# Mutating a nanobody against a tick BED-type domain protein

The target, a BED-type domain-containing protein from hard ticks (Ixodidae), possibly just one domain of it: MSKLRGYKESYVKFGFANIGGKPQCVLCGEVLALSSMVPTKLTRHLRTNHPSYQDKDIEFFETKKRQLESQKLDNPNKLASSADAIKASYMLSYHVAKQMKPHTICETLLMPCMKDVVGAVIGKEHVKKLDKIPWSNDTVARRIREMASDVQDQALG

The starting nanobody: QVQLVESGGGLVQAGGSLRLSCAASGSTFGYPIRGWYRQAPGKQRELVATILSDGRTFYADSVKGRFTISRDNAKNTVYLQMNSLKPEDTAVYYCRHKETGYDYDYEYWGQGTQVTVSS

In silico complex, binder last:
Amino acid sequence: MSKLRGYKESYVKFGFANIGGKPQCVLCGEVLALSSMVPTKLTRHLRTNHPSYQDKDIEFFETKKRQLESQKLDNPNKLASSADAIKASYMLSYHVAKQMKPHTICETLLMPCMKDVVGAVIGKEHVKKLDKIPWSNDTVARRIREMASDVQDQALG
Amino acid sequence: QVQLVESGGGLVQAGGSLRLSCAASGSTFGYPIRGWYRQAPGKQRELVATILSDGRTFYADSVKGRFTISRDNAKNTVYLQMNSLKPEDTAVYYCRHKETGYDYDYEYWGQGTQVTVSS
């Protein structure tokens, strides 16, 4: 069990910027888990994914960080595409199935909690975007059945 | 649970072009990042290009301006358009798909497709 870890500005020398409390690689955009916010794991990412950049100085990575920060996000709050909304529905259903929880907790617990969190942390104007995600009890049950059927088919095949 | 199928590799003359495709099958979750890596004989695998779920793209300096990564969300496919190919681009190209959720992190690799650039 690790303690809370914060970004340090010196971590830019390993090729990482801070995004929402998590490390984001300035070379590839990958966001690592919070538990990876330590020099040994940041250096491991650089060594294993970007070996040709291991000897670049801090100024090189600061330039890359500035380039990352200057890139326009097309719509960072966009959950409006039907593909993204469907993917979010499967993500939720997968967790419910993995934890062996009743599918009804999506409507009764998870959606209300996510709406509260999005409203409080990101902004109330973004809460309605969650309404496009198919989270109904029937949809979640169907997603769980589909994932269970897919696993059975793969095991038989 | 995600399978990646690369296609589009082959032999090409220097200065030529190829387009690689990476189709993902199976259920995908989280904020996926998809990208291309390559490995030349006797060298370590290195990043070529990535595309984030929000559309931002990243390129290795050695390919910037020559390669373009793009995606088709309806087909769950990511493309790498490779122009002005050089012999040093010769490598096995791998598609990578990574999903990072709230409390999980899954990484998937394709089997690779050979790109050979002759002088």

The site centred on the target's V26–A33 loop, which holds acidic E30, along with helical residues around N49–Y53 and the stretch from K64 to L79. Numbering is sequential along each chain, not an antibody scheme, and mutations always belong to the binder. Every structure and outcome here was predicted by a model, and none was measured. Each trial was compared with the baseline, the best design up to that point.

Trial 1. T50M and R56V changed CDR2, where the original contacts were unknown because the starting binder could not be placed reliably. This variant was predicted to underperform the baseline. It had no dependable pose either, so contacts could not explain the result, and both mutations were dropped.

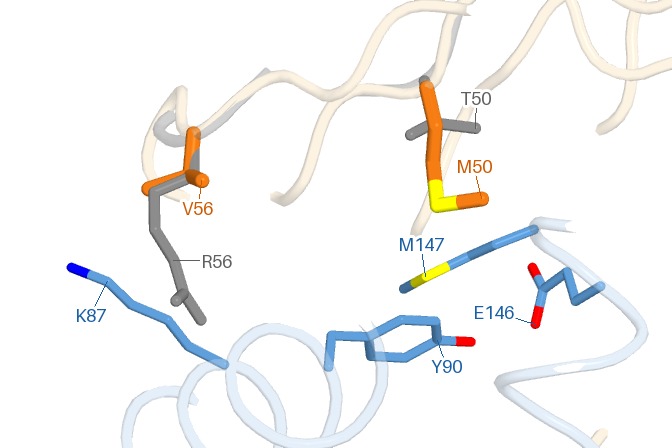
R56V and T50M near target K87, Y90, E146 and M147, with old side chains gray, new ones orange and target residues blue. Here and below, any dashes link polar atoms that lie close in one sampled model; the text counts only contacts that most of the models share.

Trial 2. G30Y put an aromatic ring in CDR1 and Y104D put an acid in CDR3, again at positions with unknown contacts. Carrying both, the binder improved in predicted binding and became the baseline. A pose emerged, although neither new residue touched the target consistently. Any benefit was probably indirect, perhaps through loop shape.

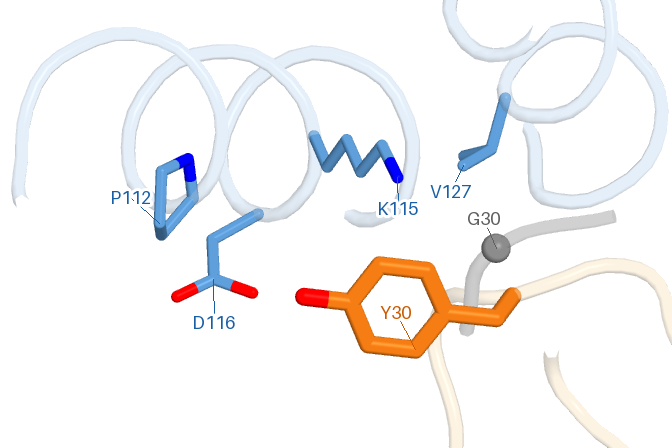
G30Y in the new pose, with target P112, K115, D116 and V127.

Trial 3. P32L and I33P in CDR1 came with R96E and Y102E in CDR3. Binder I33 had grazed target E30 and binder R96 had formed a salt bridge with it, while the other two lacked steady contacts. Modelled affinity fell sharply, and the set was discarded. The pose became uncertain. Placing an acid opposite E30 was a plausible cause, though moving a proline could also have distorted CDR1.

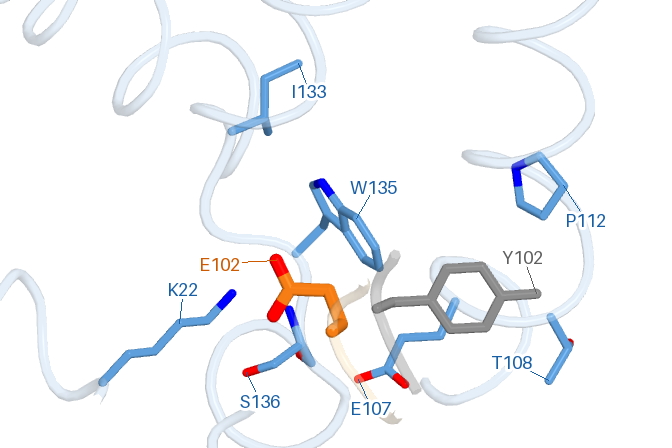
Y102E laid onto the earlier pose, with target K22, E107, T108, P112 and I133.

Trial 4. S53L and T57I made CDR2 more hydrophobic. The serine had no lasting contact, and the threonine only brushed target Q71. Predicted binding afterward was weaker, so the baseline stayed. The variant could not be placed with confidence, and such sparse original contacts offered no explanation.

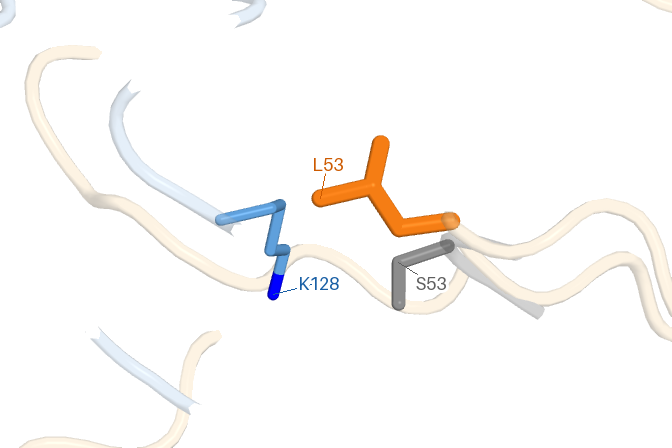
S53L laid onto the earlier pose, with target K128.

Trial 5. T57L replaced that same CDR2 threonine beside target Q71, while K98Q replaced a CDR3 lysine that lay against target E30 and formed a salt bridge with it. The computed effect was strongly unfavorable, and neither was kept. No reliable pose remained. Glutamine cannot supply lysine's charge, which suggested again that E30 needs positive partners, although T57L may have contributed.

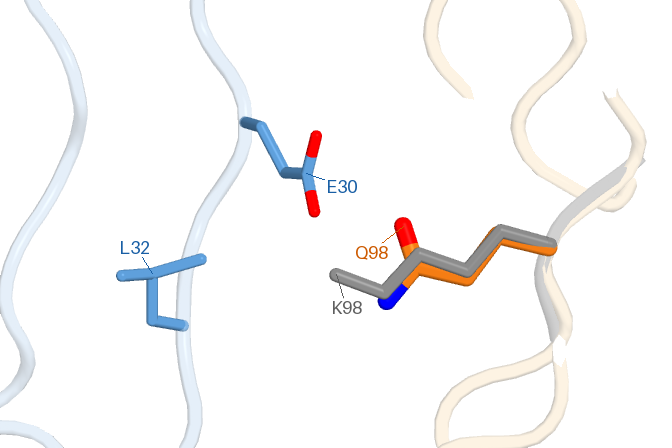
K98Q laid onto the earlier pose, with target E30 and L32.

Trial 6. Y31Q replaced a CDR1 tyrosine with no steady contact, and T57I returned at the position brushing target Q71. This binder was predicted to outperform the baseline by a wide margin and took its place. The pose shifted, yet binder Q31 stayed out of regular contact and I57 still only skimmed target Q71, leaving the gain unexplained. T57I had now featured in both a loss and a gain, so its company evidently mattered.

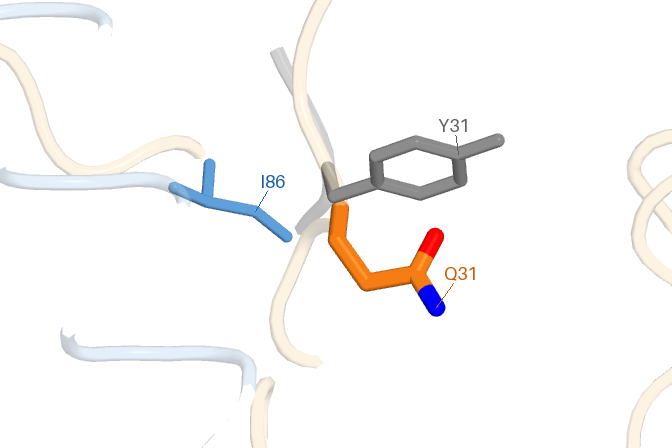
Y31Q in the new pose, with target I86.

Trial 7. I33Y enlarged a CDR1 residue that now rested on target E30, and S53L replaced the CDR2 serine, still without a steady partner. With these, the binder was badly impaired in predicted binding, and the baseline stood. In a shifted pose, binder Y33 packed against target E30 and V31 and hydrogen-bonded to V31's backbone. Binder L53 grazed target L79, and binder T50 gained a hydrogen bond to the backbone of target C28. These added contacts did not account for the loss.

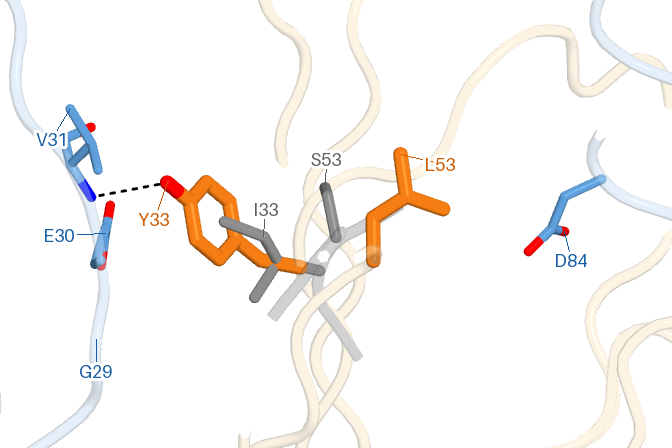
I33Y and S53L in the new pose, with target G29, E30, V31 and D84.

Trial 8. S53I and F58L in CDR2 joined Y102E and Y106F in CDR3. Binder F58 had packed against target C28, G29 and L68, and binder Y102 had lightly touched target M91 and H95. The other two had no regular partners. Expected affinity dropped steeply, and all four were set aside. The pose was no longer dependable, possibly because leucine could not cover the patch beneath phenylalanine's flat ring, but no mutation was isolated.

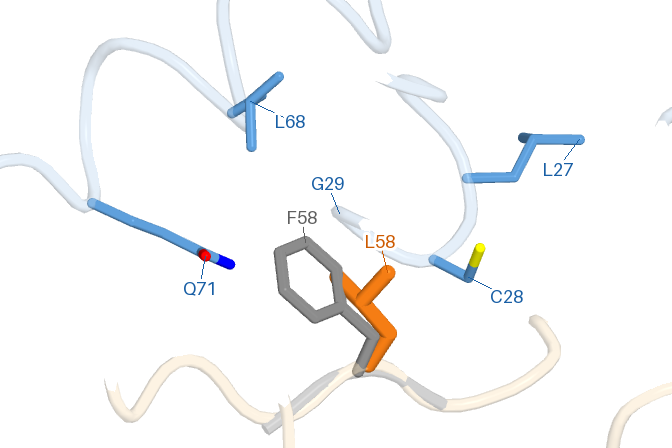
F58L laid onto the earlier pose, with target L27, C28, G29, L68 and Q71.

Trial 9. Q31I and I33Y both changed CDR1, where the glutamine had no steady contact and the isoleucine leaned on target E30. Modelled binding was much weaker, leaving the baseline unchanged. Binder I31 found no partner and Y33 kept the E30 contact. As the pose moved, binder T50 again bonded to target C28's backbone, but framework D61 stopped packing against target Y53, which may have been part of the cost.

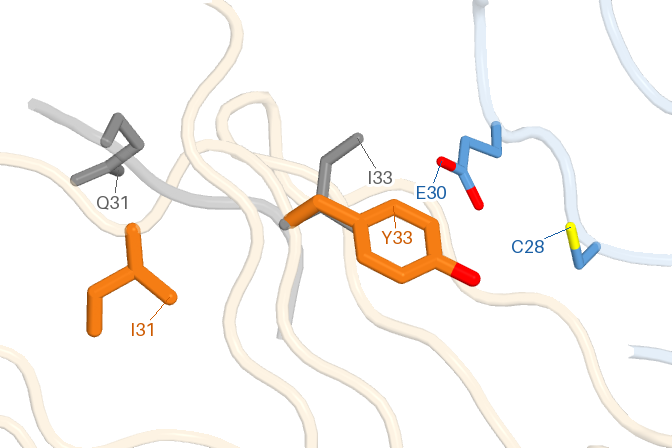
I33Y and Q31I in the new pose, with target C28 and E30.

Trial 10. Y30F in CDR1 and Y106D in CDR3 replaced two tyrosines, neither in consistent contact with the target. The pair was computed to be highly unfavorable and was dropped. The replacements made no steady contacts either, but the binder shifted and its D61 lost a hydrogen bond to target Y53. One or both tyrosines may have supported the pose indirectly.

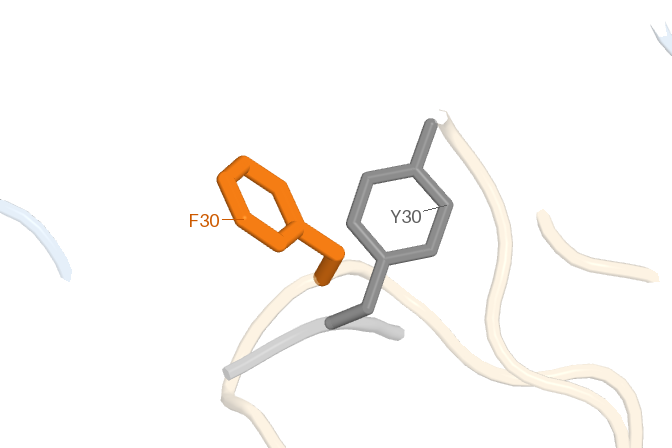
Y30F in the new pose, with no target residue close enough to draw.

Trial 11. Q31I and I33Y returned, now with R34M in CDR1 and E107D in CDR3. Of the old residues, only I33 had a steady contact, against target E30. This combination was predicted to bind better and became the baseline. Binder Y33 spanned target C28 and E30, while the other new residues had no regular partners. In the shifted pose, binder T50 bonded to target C28's backbone, and binder D54 packed against target L79 and made a backbone-to-backbone hydrogen bond with D74. Framework Y37 lost its packing and hydrogen bond with target N49. The contrast with trial 9 pointed to R34M, E107D or both, perhaps by helping CDR2 settle against the target.

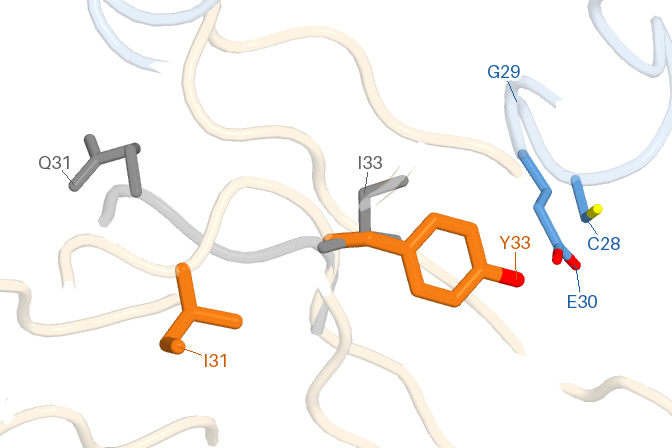
I33Y and Q31I in the new pose, with target C28, G29 and E30.

Trial 12. G101S and D103Q altered CDR3. The glycine's backbone had hydrogen-bonded to target K22 and to the backbone of V31, while the aspartate had rested on target A33 and hydrogen-bonded to S35. Carrying these, the binder was far poorer in predicted binding and was not kept. Both positions lost steady contact, and the shifted CDR2 gave up its bond from D54 to target D74 and the packing of R56 on target L73. This close fit may have depended on glycine's flexibility, aspartate's short reach or both.

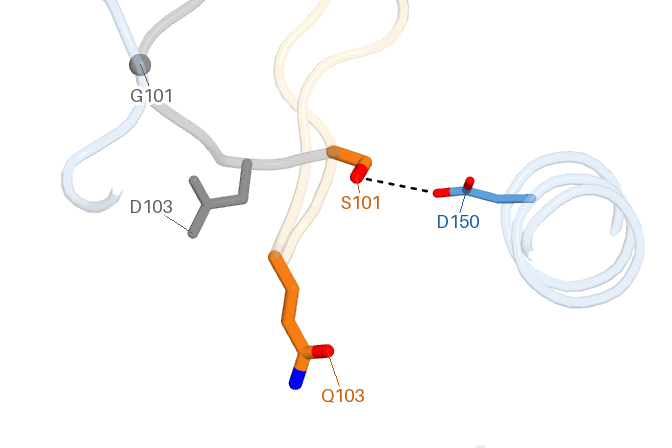
G101S and D103Q in the new pose, with target D150.

Trial 13. L52I, G55D and R56G in CDR2 accompanied G101Y in CDR3. Binder L52 had packed against target G29, binder G55 had brushed target D74, and binder R56 had lain along target L68, Q71 and L73. Binder G101 held the backbone bonds just described. Computed affinity plunged, and the baseline remained. No trustworthy pose survived. Removing arginine's long side chain, bringing an acid near D74 and crowding the glycine's position were all plausible causes.

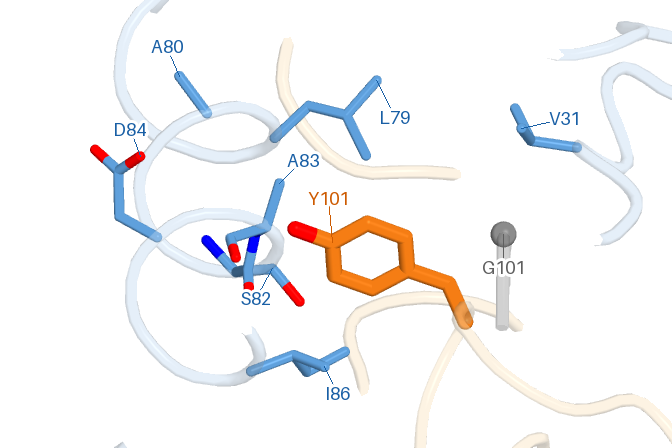
G101Y laid onto the earlier pose, with target V31, L79, A80, S82, A83, D84 and I86.

Trial 14. T50R and D54R introduced arginines into CDR2. The threonine had bonded to target C28's backbone, and the aspartate had packed against target L73 and L79 while pairing backbones with D74. Predicted binding was far weaker, so both were dropped. The variant could not be placed reliably. Long, positive side chains may have fitted poorly where short ones had approached the target's backbone.

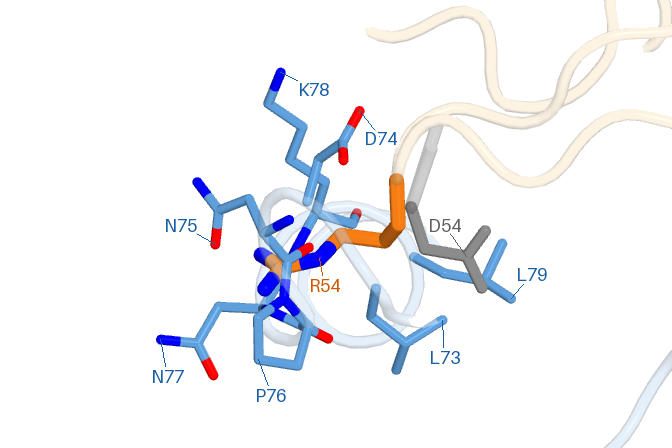
D54R laid onto the earlier pose, with the target's L73–L79 stretch.

Trial 15. Y33M replaced the CDR1 ring on target C28 and E30, and D54N neutralized the CDR2 aspartate beside target L73, D74 and L79. The modelled effect was very unfavorable, and the baseline held. Binder M33 retained only E30, while N54 just skimmed target L73, D74 and K78. The moved binder gained packing from Y30 to target I86 but lost it from E46 to target P51 and from R56 to target Q71. Its L47 also lost a backbone bond to target N49. Either mutation might have unseated this broad surface.

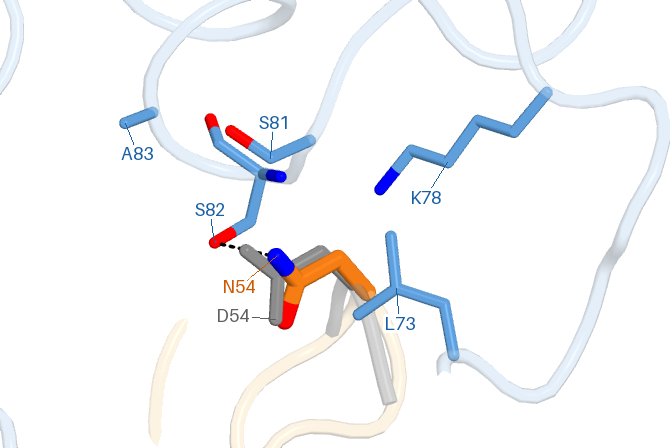
D54N in the new pose, with target L73, K78, S81, S82 and A83.

Trial 16. D54N changed the same aspartate along target L73, D74 and L79, this time with Y106I, replacing a CDR3 tyrosine that now lay against target R142. This binder was predicted to fall far short of the baseline and was discarded. Neither new residue kept a steady contact. The pose shifted, breaking hydrogen bonds from binder I57, T100 and G101 to target Q71, V31 and K22, respectively. Aspartate's charge may have mattered, perhaps because target K78 was nearby, but position 54 was never mutated alone.

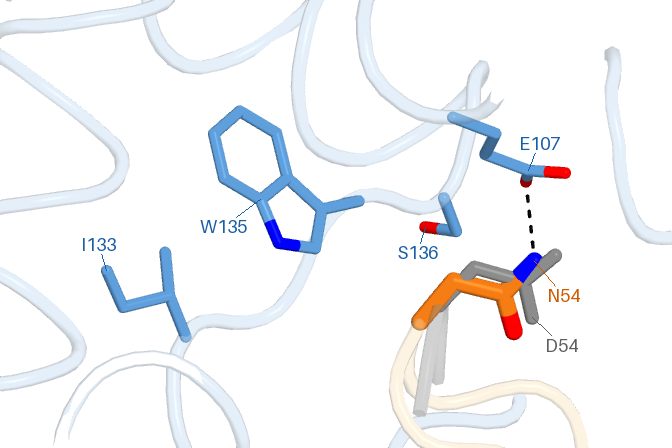
D54N in the new pose, with target E107, I133, W135 and S136.

The best design overall came from trial 11 and carried G30Y, Y31I, I33Y, R34M, T57I, Y104D and E107D. It was predicted to bind far better than the starting nanobody, with moderate confidence in its interface.

Its sequence: QVQLVESGGGLVQAGGSLRLSCAASGSTFYIPYMGWYRQAPGKQRELVATILSDGRIFYADSVKGRFTISRDNAKNTVYLQMNSLKPEDTAVYYCRHKETGYDDDYDYWGQGTQVTVSS

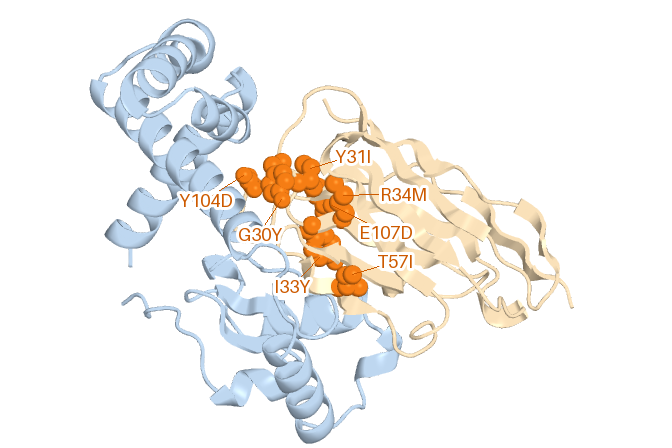
The whole final complex, with the target pale blue, the binder pale orange and side chains that differ from the start as orange spheres.

The predictions favored a binder that surrounded the target's V26–A33 loop. Positive R96 and K98 met target E30, aromatic Y33 covered target C28 and E30, and F58 spread its ring across target V26–G29 and L68. Leucines at binder positions 47 and 52 added packing. Small residues suited the close approaches: T50 at target C28, T100 and G101 at target V31, and D103 at target S35.

Around that core, the models favored a short acid at binder position 54 beside target L73–L79, a long R56 across target L68, Q71 and L73, and I57 bonding through its backbone to target Q71. Framework D61 engaged target Y53 and K64, while binder Y102 and Y106 rested on target I86 and R142.

The predictions argued against removing positive charge opposite target E30, enlarging binder T50 or G101, replacing D54, or making position 53 bulky and hydrophobic. Those cautions are inferences, since every trial combined mutations. Most retained mutations made no steady target contact, so the predictions also favored judging such residues in combination, by how the whole binder sat on the target.